# Mutating a minibinder against a CHAD domain-containing protein

Target, a CHAD domain-containing protein from Ignisphaera (possibly a single domain of it): MIEQVNEVIKKLELAVNRHSMRVKQCKKALREYRRGAATDEDVRNSIAKLLRASKAIRKLLEQLNEYSHFDALDGEASERLHLLAFFISEVSVNEELELWHNILTDSNTIIGVEDLHAQLEHLEQLRQLAHKLFDKTKR

Starting minibinder, 90 residues: QEEDDSSESKKKRKEIKKFVIVFLRLLARYFKEDQPDVYEKIQYLLENITEDNPEEHLEQLMNLLEGDDVPDSIKTFAKEFKNYVSRQLN

Predicted complex (target, then binder):
């Protein structure tokens, strides 16, 4: 059980890193699109990868929030999880939100309004899951 | 009770050092692909961290993160962590 939680923490760390990479890649694709150097498809592909990376974080946070024995984690594992939860709520969520706000000003053809609304709701859920985990790992 | 306070203070600094290492590794990974100069400077901080210099290291980090190429979310994350460390050591 403790070793399984440590494996999920490692997966969360990798998912957070991948998500950050996908946000940066989307920002680059959008800049290239605005310059006429990238196609609509290039931007849509980068967005699809970002959406998957964002959902991967949520699934892992949901798994971790089902745990009830965080006080049994060793100090390093608990600290990593506490910092990852804080990073998700302060960096990951806010950078993805900023991306969506930038997209709203430029083109509805890249992402539909209903899909964007669903993603904004997902990001609020992500923030709440991160805050809950942050509180559970507080020292 | 000075020995108890000194031993508790050393234990706290050891715990804070570990926490700062985890924090710096997380930030280093964030910059690794797109700002390798920032990444390398964070690696230097990691190589030189001790129990006695975490406040100085975090101050150097904040100066490093002042650039326009660093997102505001990262600056806020780092500033809040630095404030936390200051509260724990004071």
């Amino acid at each position: 059980m403790i070793e399984q939680v440590n494996e999920v923490i490692k997966k969360l760390e990798l998912a957070v890193n991948r998500h950050s990479m996908r946000v940066k890649q989307c920002k680059k694709a959008l800049r290239e699109y605005r310059r006429g150097a990238a196609t609509d498809e290039d931007v849509r592909n980068s967005i699809a990868k970002l959406l998957r990376a964002s959902k991967a974080i949520r699934k892992l946070l949901e798994q971790l929030n089902e745990y009830s024995h965080f006080d049994a984690l060793d100090g390093e594992a608990s600290e990593r999880l506490h910092l990852l939860a804080f990073f998700i709520s302060e960096v990951s969520v806010n950078e993805e939100l900023e991306l969506w706000h930038n997209i709203l000003t430029d083109s509805n053809t890249i992402i539909g309004v209903e899909d964007l609304h669903a993603q904004l709701e997902h990001l609020e859920q992500l923030r709440q899951l991160a805050h809950k985990l942050f509180d559970k790992t507080k020292r | 009770q000075e020995e108890d306070d000194s031993s508790e203070s050393k234990k706290k600094r050891k715990e804070i050092k570990k926490f700062v290492i985890v924090f710096l590794r997380l930030l280093a990974r964030y910059f690794k692909e797109d700002q390798p100069d920032v990444y390398e400077k964070i690696q230097y901080l990691l190589e030189n961290i001790t129990e006695d210099n975490p406040e100085e290291h975090l101050e150097q980090l904040m100066n490093l993160l002042e650039g326009d190429d660093v997102p505001d979310s990262i600056k806020t994350f780092a500033k809040e962590f630095k404030n936390y460390v200051s509260r724990q050591l004071n």

The site is a helical surface of the target with a hydrophobic middle of Leu83, Phe86, Phe87 and Val91. Around it lie the charged residues Glu13, Lys24, Glu79, Arg80, Glu90 and Glu95. The binder faces this surface with its helices 1 and 4.

Every structure here is a prediction, and every outcome is computed from the modelled interface rather than measured. Mutations are always in the binder, and each mutant is compared with the parent sequence, meaning the best design so far.

## F23L, S73A and I74V

In the binder, Phe23 of helix 1 grazes target Leu83. On helix 4, Ser73 touches target Val91 and hydrogen-bonds to Glu95, while Ile74 rests against target Phe87 and Val91.

The mutant underperforms by a wide margin in silico and yields no reliable complex. Trimming two hydrophobic side chains and removing a hydroxyl may cost too much contact, though the effects cannot be separated.

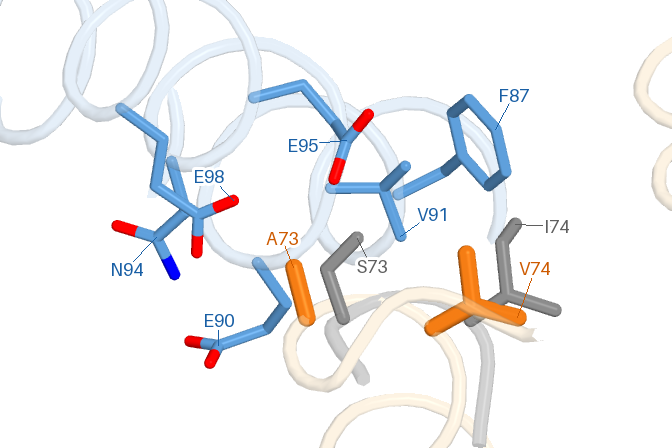
S73A and I74V near target Phe87, Val91 and Glu95, with old side chains in gray, new ones in orange and target residues in blue. In every panel, a dashed line is a polar contact in that particular model; some don't hold up in repeat predictions, and the text doesn't count them.

## F23E, L26Y and S73F

Binder Phe23 lies at the edge of target Leu83, and binder Leu26 covers both Leu83 and Phe87. The binder's Ser73 meets target Val91 and Glu95.

In silico, this combination falls far below the parent sequence. The binder has no dependable placement, so any reason is tentative: a carboxylate beside the hydrophobic patch and two added rings could each disturb the fit.

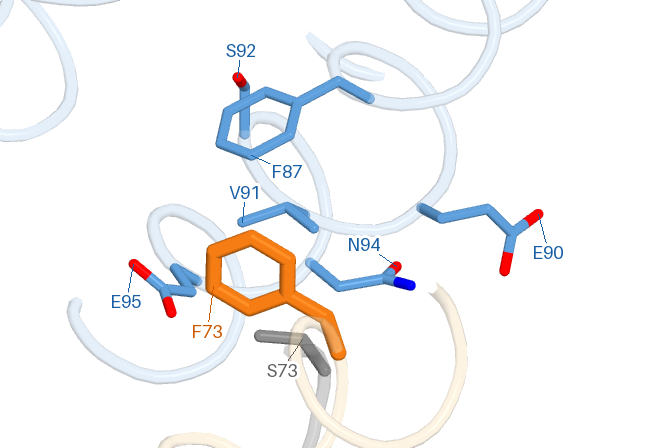
S73F laid onto the parent's pose, near target Val91, Asn94 and Glu95.

## Y30E, P71S and I74Y

Binder Tyr30, on helix 1, contacts target Ser20, Lys24, Phe87 and Glu95, with a hydrogen bond to Glu95 and a backbone one to Lys24. The binder's loop residue Pro71 touches target Glu95, and its Ile74 touches target Phe87 and Val91.

The mutant underperforms. Glu30 keeps the backbone bond and the Phe87 contact and hydrogen-bonds to target Ser20, but no longer reaches Glu95. Ser71 now bonds to that glutamate, and Tyr74 keeps the isoleucine's partners. The new polar bonds may not repay the loss of a ring that spans so much of the site.

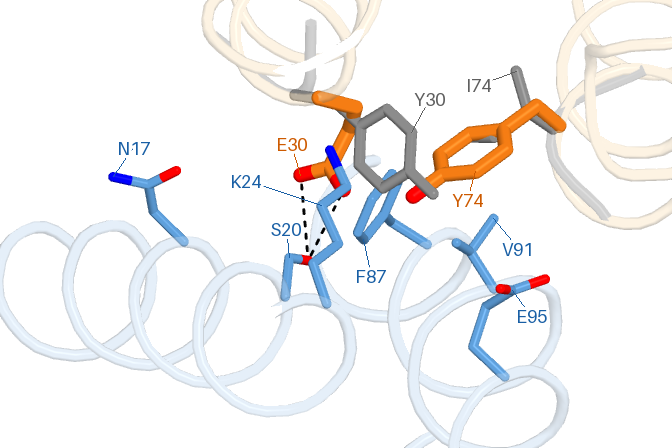
Y30E and I74Y among target Ser20, Lys24, Phe87, Val91 and Glu95.

## L26F

Leu26, on binder helix 1, sits against target Leu83 and Phe87.

Phenylalanine here underperforms the parent sequence in silico. The ring reaches target Val16 and Leu84 and retains Phe87, but leaves Leu83, and binder Tyr30 loses its own contact with Phe87. The larger side chain probably disrupts packing that leucine allows.

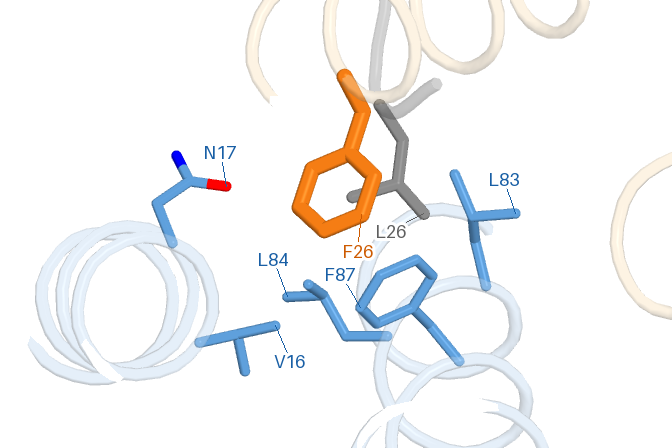
L26F with target Val16, Leu83, Leu84 and Phe87.

## L26Y, F31Q and D34Y

All three positions are on binder helix 1. Leu26 contacts target Leu83 and Phe87, Phe31 brushes target Lys24, and Asp34 forms a salt bridge with that lysine.

A large computed loss follows, and no convincing bound arrangement emerges. Crowding at position 26 and removal of the charge pair are both plausible causes.

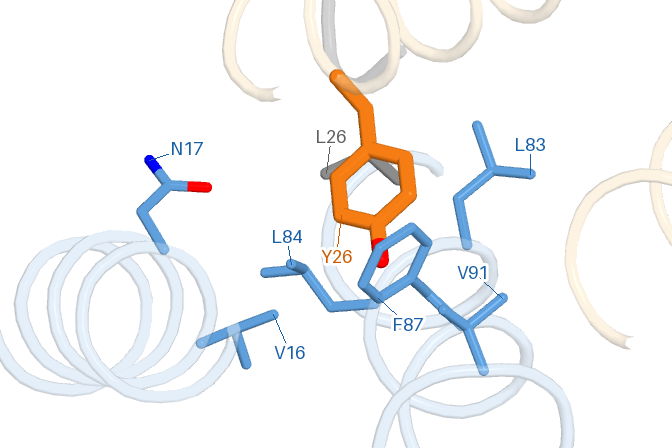
L26Y superimposed on the parent's pose, beside target Leu83, Leu84 and Phe87.

## F31Y, I74L and F77I

Binder Phe31 makes only glancing contact with target Lys24. On helix 4, Ile74 and Phe77 share target Phe87 and Val91, and Phe77 also meets target Phe86.

The mutant strongly underperforms, and its position on the target is uncertain. Each swap is chemically mild, which suggests that shape matters, but no contacts are available to show where.

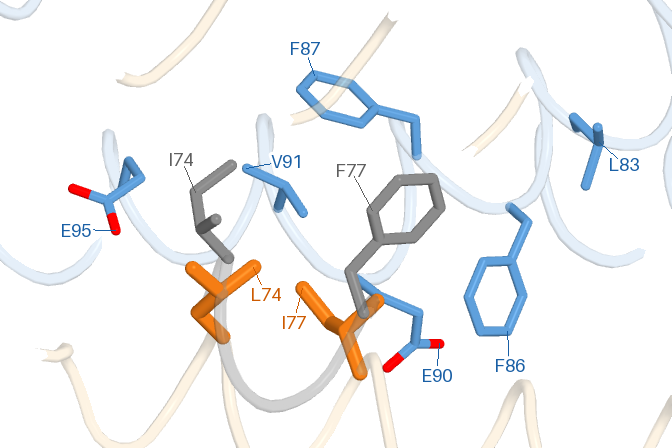
F77I and I74L opposite target Phe86, Phe87 and Val91.

## V22I

Val22, on binder helix 1, lies against target Arg80 and Leu83.

Isoleucine outperforms valine in silico, and V22I enters the parent sequence. The contact partners stay the same, so they do not explain the gain. The extra carbon may simply fill the same space more snugly.

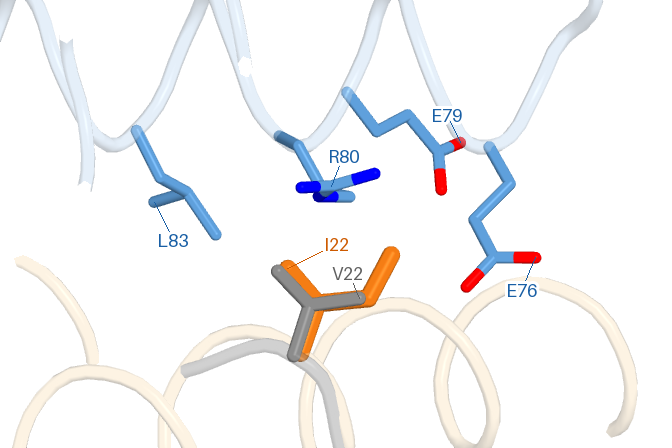
V22I beside target Glu79, Arg80 and Leu83.

## D34Y

Binder Asp34 rests on target Lys24 and pairs with its positive charge.

With this mutation alone, the design underperforms heavily. Tyr34 still touches the lysine but cannot form a salt bridge, and binder Arg25 now sits near the like-charged target Arg80. The charge at position 34 appears to matter more than mere contact.

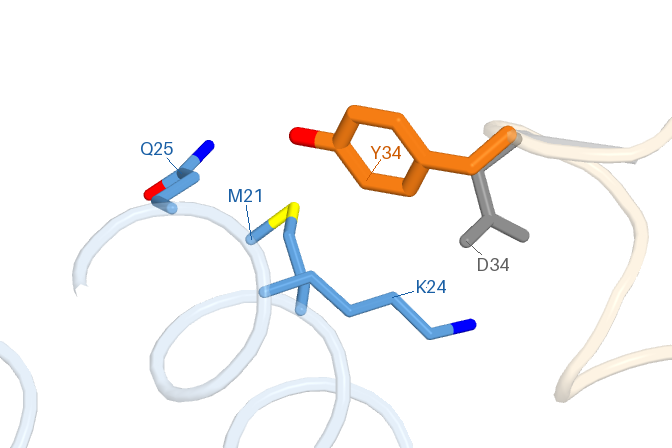
D34Y next to target Met21, Lys24 and Gln25.

## T76K

Thr76, on binder helix 4, has no consistent contact with the target.

The mutant performs about level with the parent sequence and is not carried forward. Lys76 does form a salt bridge with target Glu90. Perhaps this pairing only just repays the cost of desolvating and ordering a flexible side chain.

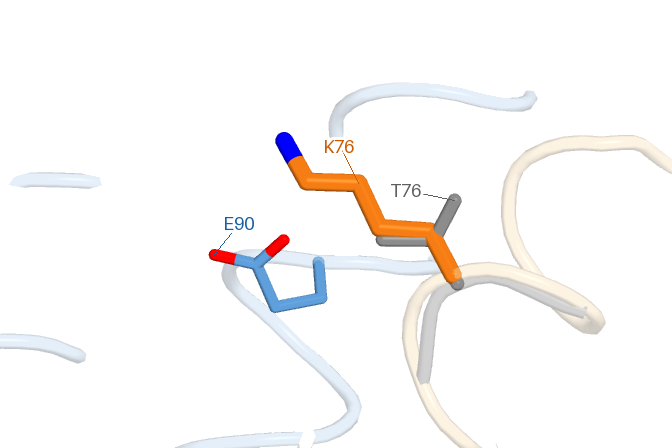
T76K and target Glu90.

## Y30H, S73A and F77A

Binder Tyr30 spans target Ser20, Lys24 and Phe87, and both it and binder Ser73 hydrogen-bond to target Glu95. The binder's Phe77 covers target Phe86, Phe87 and Val91.

This mutant trails the parent sequence by a long way in silico, with no trustworthy docking. Both hydroxyls that bond to Glu95 are gone, which may contribute, but the result cannot be assigned to any one mutation.

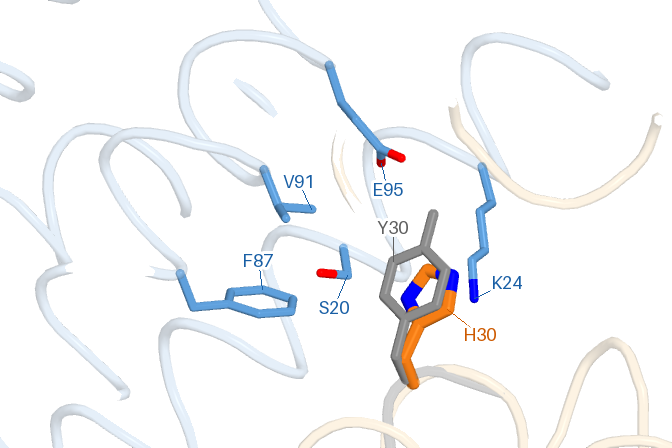
Y30H laid onto the parent's pose, among target Ser20, Lys24, Phe87 and Glu95.

## E15T, I22L and F77E

On binder helix 1, Glu15 has no steady partner, while Ile22 touches target Arg80 and Leu83. Binder Phe77 faces target Phe86, Phe87 and Val91.

Together the mutations underperform severely, and the prediction does not settle on a complex. Glu77 would bring a negative charge near both the hydrophobic patch and target Glu90, a likely liability. Altered branching at position 22 could add to it.

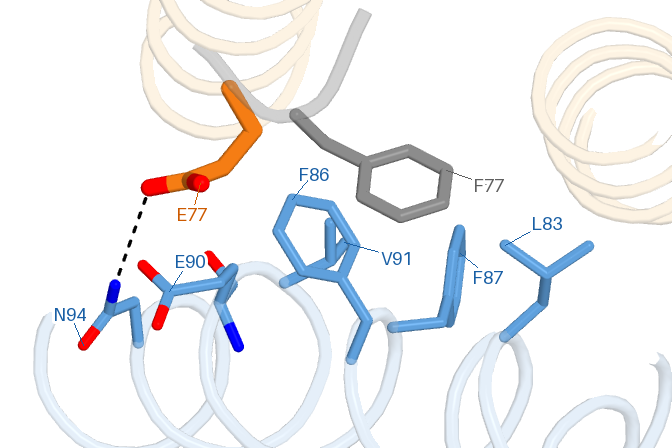
F77E near target Phe86, Phe87, Glu90 and Val91.

## F77A

Here only binder Phe77 changes, removing the ring that contacts target Phe86, Phe87 and Val91.

The mutant outperforms the parent sequence in silico, so F77A joins V22I. Ala77 retains only Phe86, and binder Leu26 loses target Phe87. Helix 1 gains elsewhere, however: binder Phe19, Ile22 and Phe23 now press against target His82, Glu79 and Leu83, respectively. Removing the ring may let the binder settle closer along that helix. The earlier loss with Y30H, S73A and F77A therefore seems to depend on one or both of the other mutations.

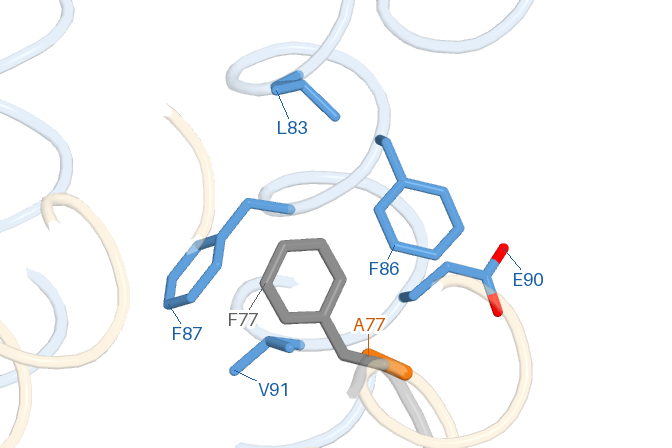
F77A facing target Phe86, Phe87 and Val91.

## E15L, F19Q and E80K

Binder Glu15 lacks a stable contact, and binder Phe19 touches target Glu79, His82 and Leu83. On helix 4, Glu80 sits close to another negative charge, target Glu90.

In silico this set outperforms the parent sequence, and all three mutations are kept. Leu15 lies against target Glu79, while Gln19 hydrogen-bonds to it and still touches Leu83. Lys80 contacts target Phe86 and forms a salt bridge with Glu90. Nearby packing shifts too: target Phe87 regains binder Leu26 and loses Ile74, and target Phe86 gains binder Phe81 as Ala77 switches to Glu90. A better match to the target's acidic residues is the likely reason, though no mutant isolates any one change.

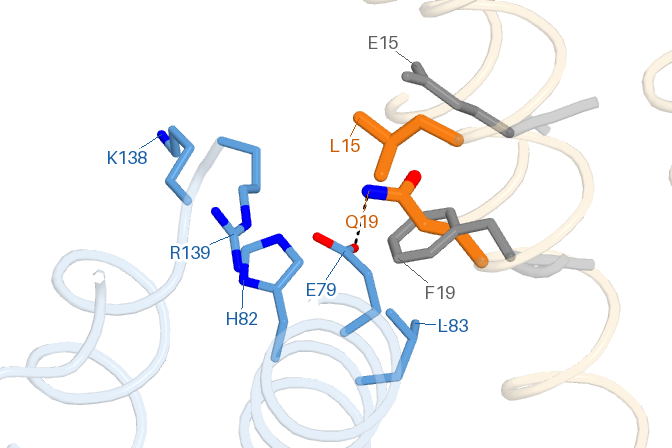
F19Q and E15L around target Glu79, His82 and Leu83.

## I22S, L26H and P71K

Binder Ile22 now contacts target Glu79, Arg80 and Leu83, and binder Leu26 contacts target Leu83, Leu84 and Phe87. In the binder loop, Pro71 only skims target Glu95.

The mutant greatly underperforms and cannot be placed with confidence. Making two central hydrophobic residues polar probably strips the cover from Leu83, while the lysine's share is unknown.

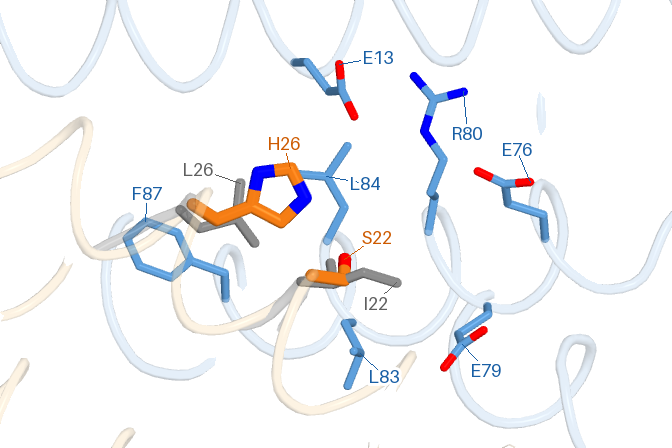
L26H and I22S with target Arg80, Leu83, Leu84 and Phe87.

## S73Q

Binder Ser73 touches target Glu95 and hydrogen-bonds to it.

Computed performance is essentially unchanged, and the parent sequence keeps serine. Gln73 contacts target Asn94 and Glu95 without the hydrogen bond, and binder Leu15 picks up target Arg139. The added contact may offset the lost bond, or the bond may contribute little.

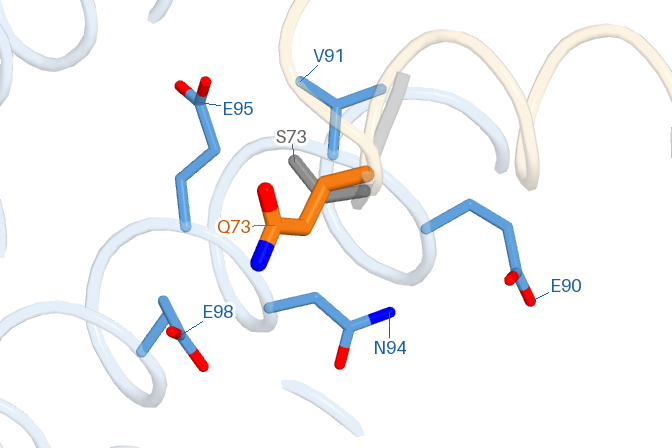
S73Q beside target Asn94 and Glu95.

## Q19N, S73R and F81M

Binder Gln19 bonds to target Glu79 and touches Leu83, and binder Ser73 bonds to target Glu95. Phe81, on helix 4, leans on target Leu83 and Phe86.

The result is a steep drop in silico, with no well-defined complex. Asparagine may be too short to reach Glu79, arginine may be hard to accommodate, and methionine lacks the flat face of the ring. Any of these could be responsible.

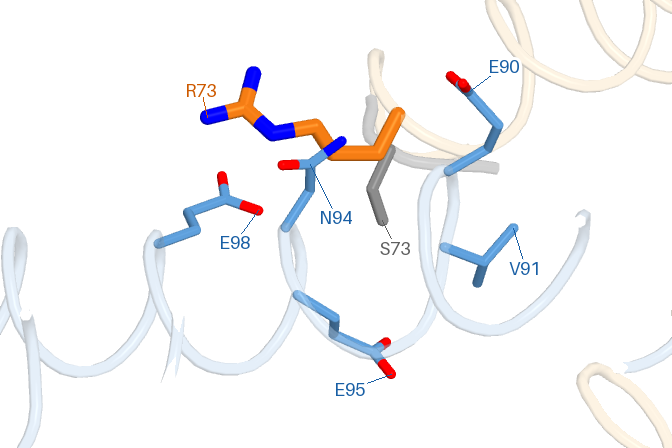
S73R near target Glu90, Asn94, Glu95 and Glu98.

## The resulting design

The best design carries E15L, F19Q, V22I, F77A and E80K. It far outperforms the starting sequence in silico, and its interface is predicted with confidence.

Final sequence: QEEDDSSESKKKRKLIKKQVIIFLRLLARYFKEDQPDVYEKIQYLLENITEDNPEEHLEQLMNLLEGDDVPDSIKTAAKKFKNYVSRQLN

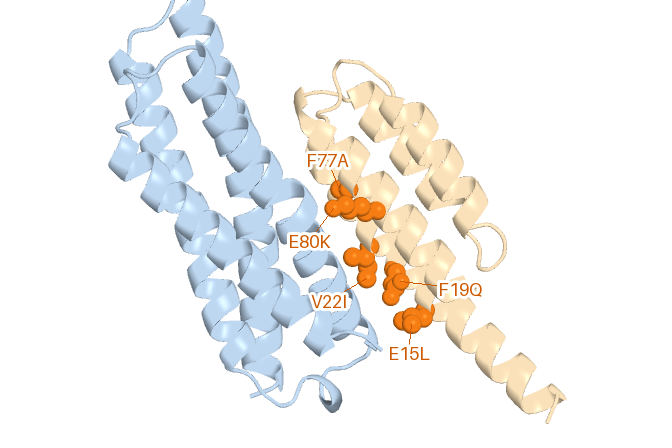
The whole final complex, with the target in pale blue, the binder in pale orange and side chains that differ from the start as orange spheres.

## What this target wants from a binder

The predictions favor well-fitted hydrophobic side chains over target Leu83, Leu84, Phe86, Phe87 and Val91, supplied by binder Ile22, Phe23, Leu26, Ile74 and Phe81. Size has to be chosen position by position. Single mutations favor isoleucine over valine at 22, but leucine over phenylalanine at 26 and alanine over phenylalanine at 77.

Around that core, the predictions favor complementary polar groups. The clearest case is binder Asp34 opposite target Lys24. Support for binder Lys80 at target Glu90, binder Leu15 and Gln19 at target Glu79, and binder Tyr30 between target Lys24 and Glu95 comes only from combined mutations. Glutamine at 73 and lysine at 76 are tolerated without a computed gain, so a new contact is not automatically an improvement.

The models argue against losing the charge at binder position 34 or placing a ring at 26. Less directly, they disfavor polar or charged groups in place of the core hydrophobic residues, replacement of Tyr30, and acidic side chains facing target Glu90.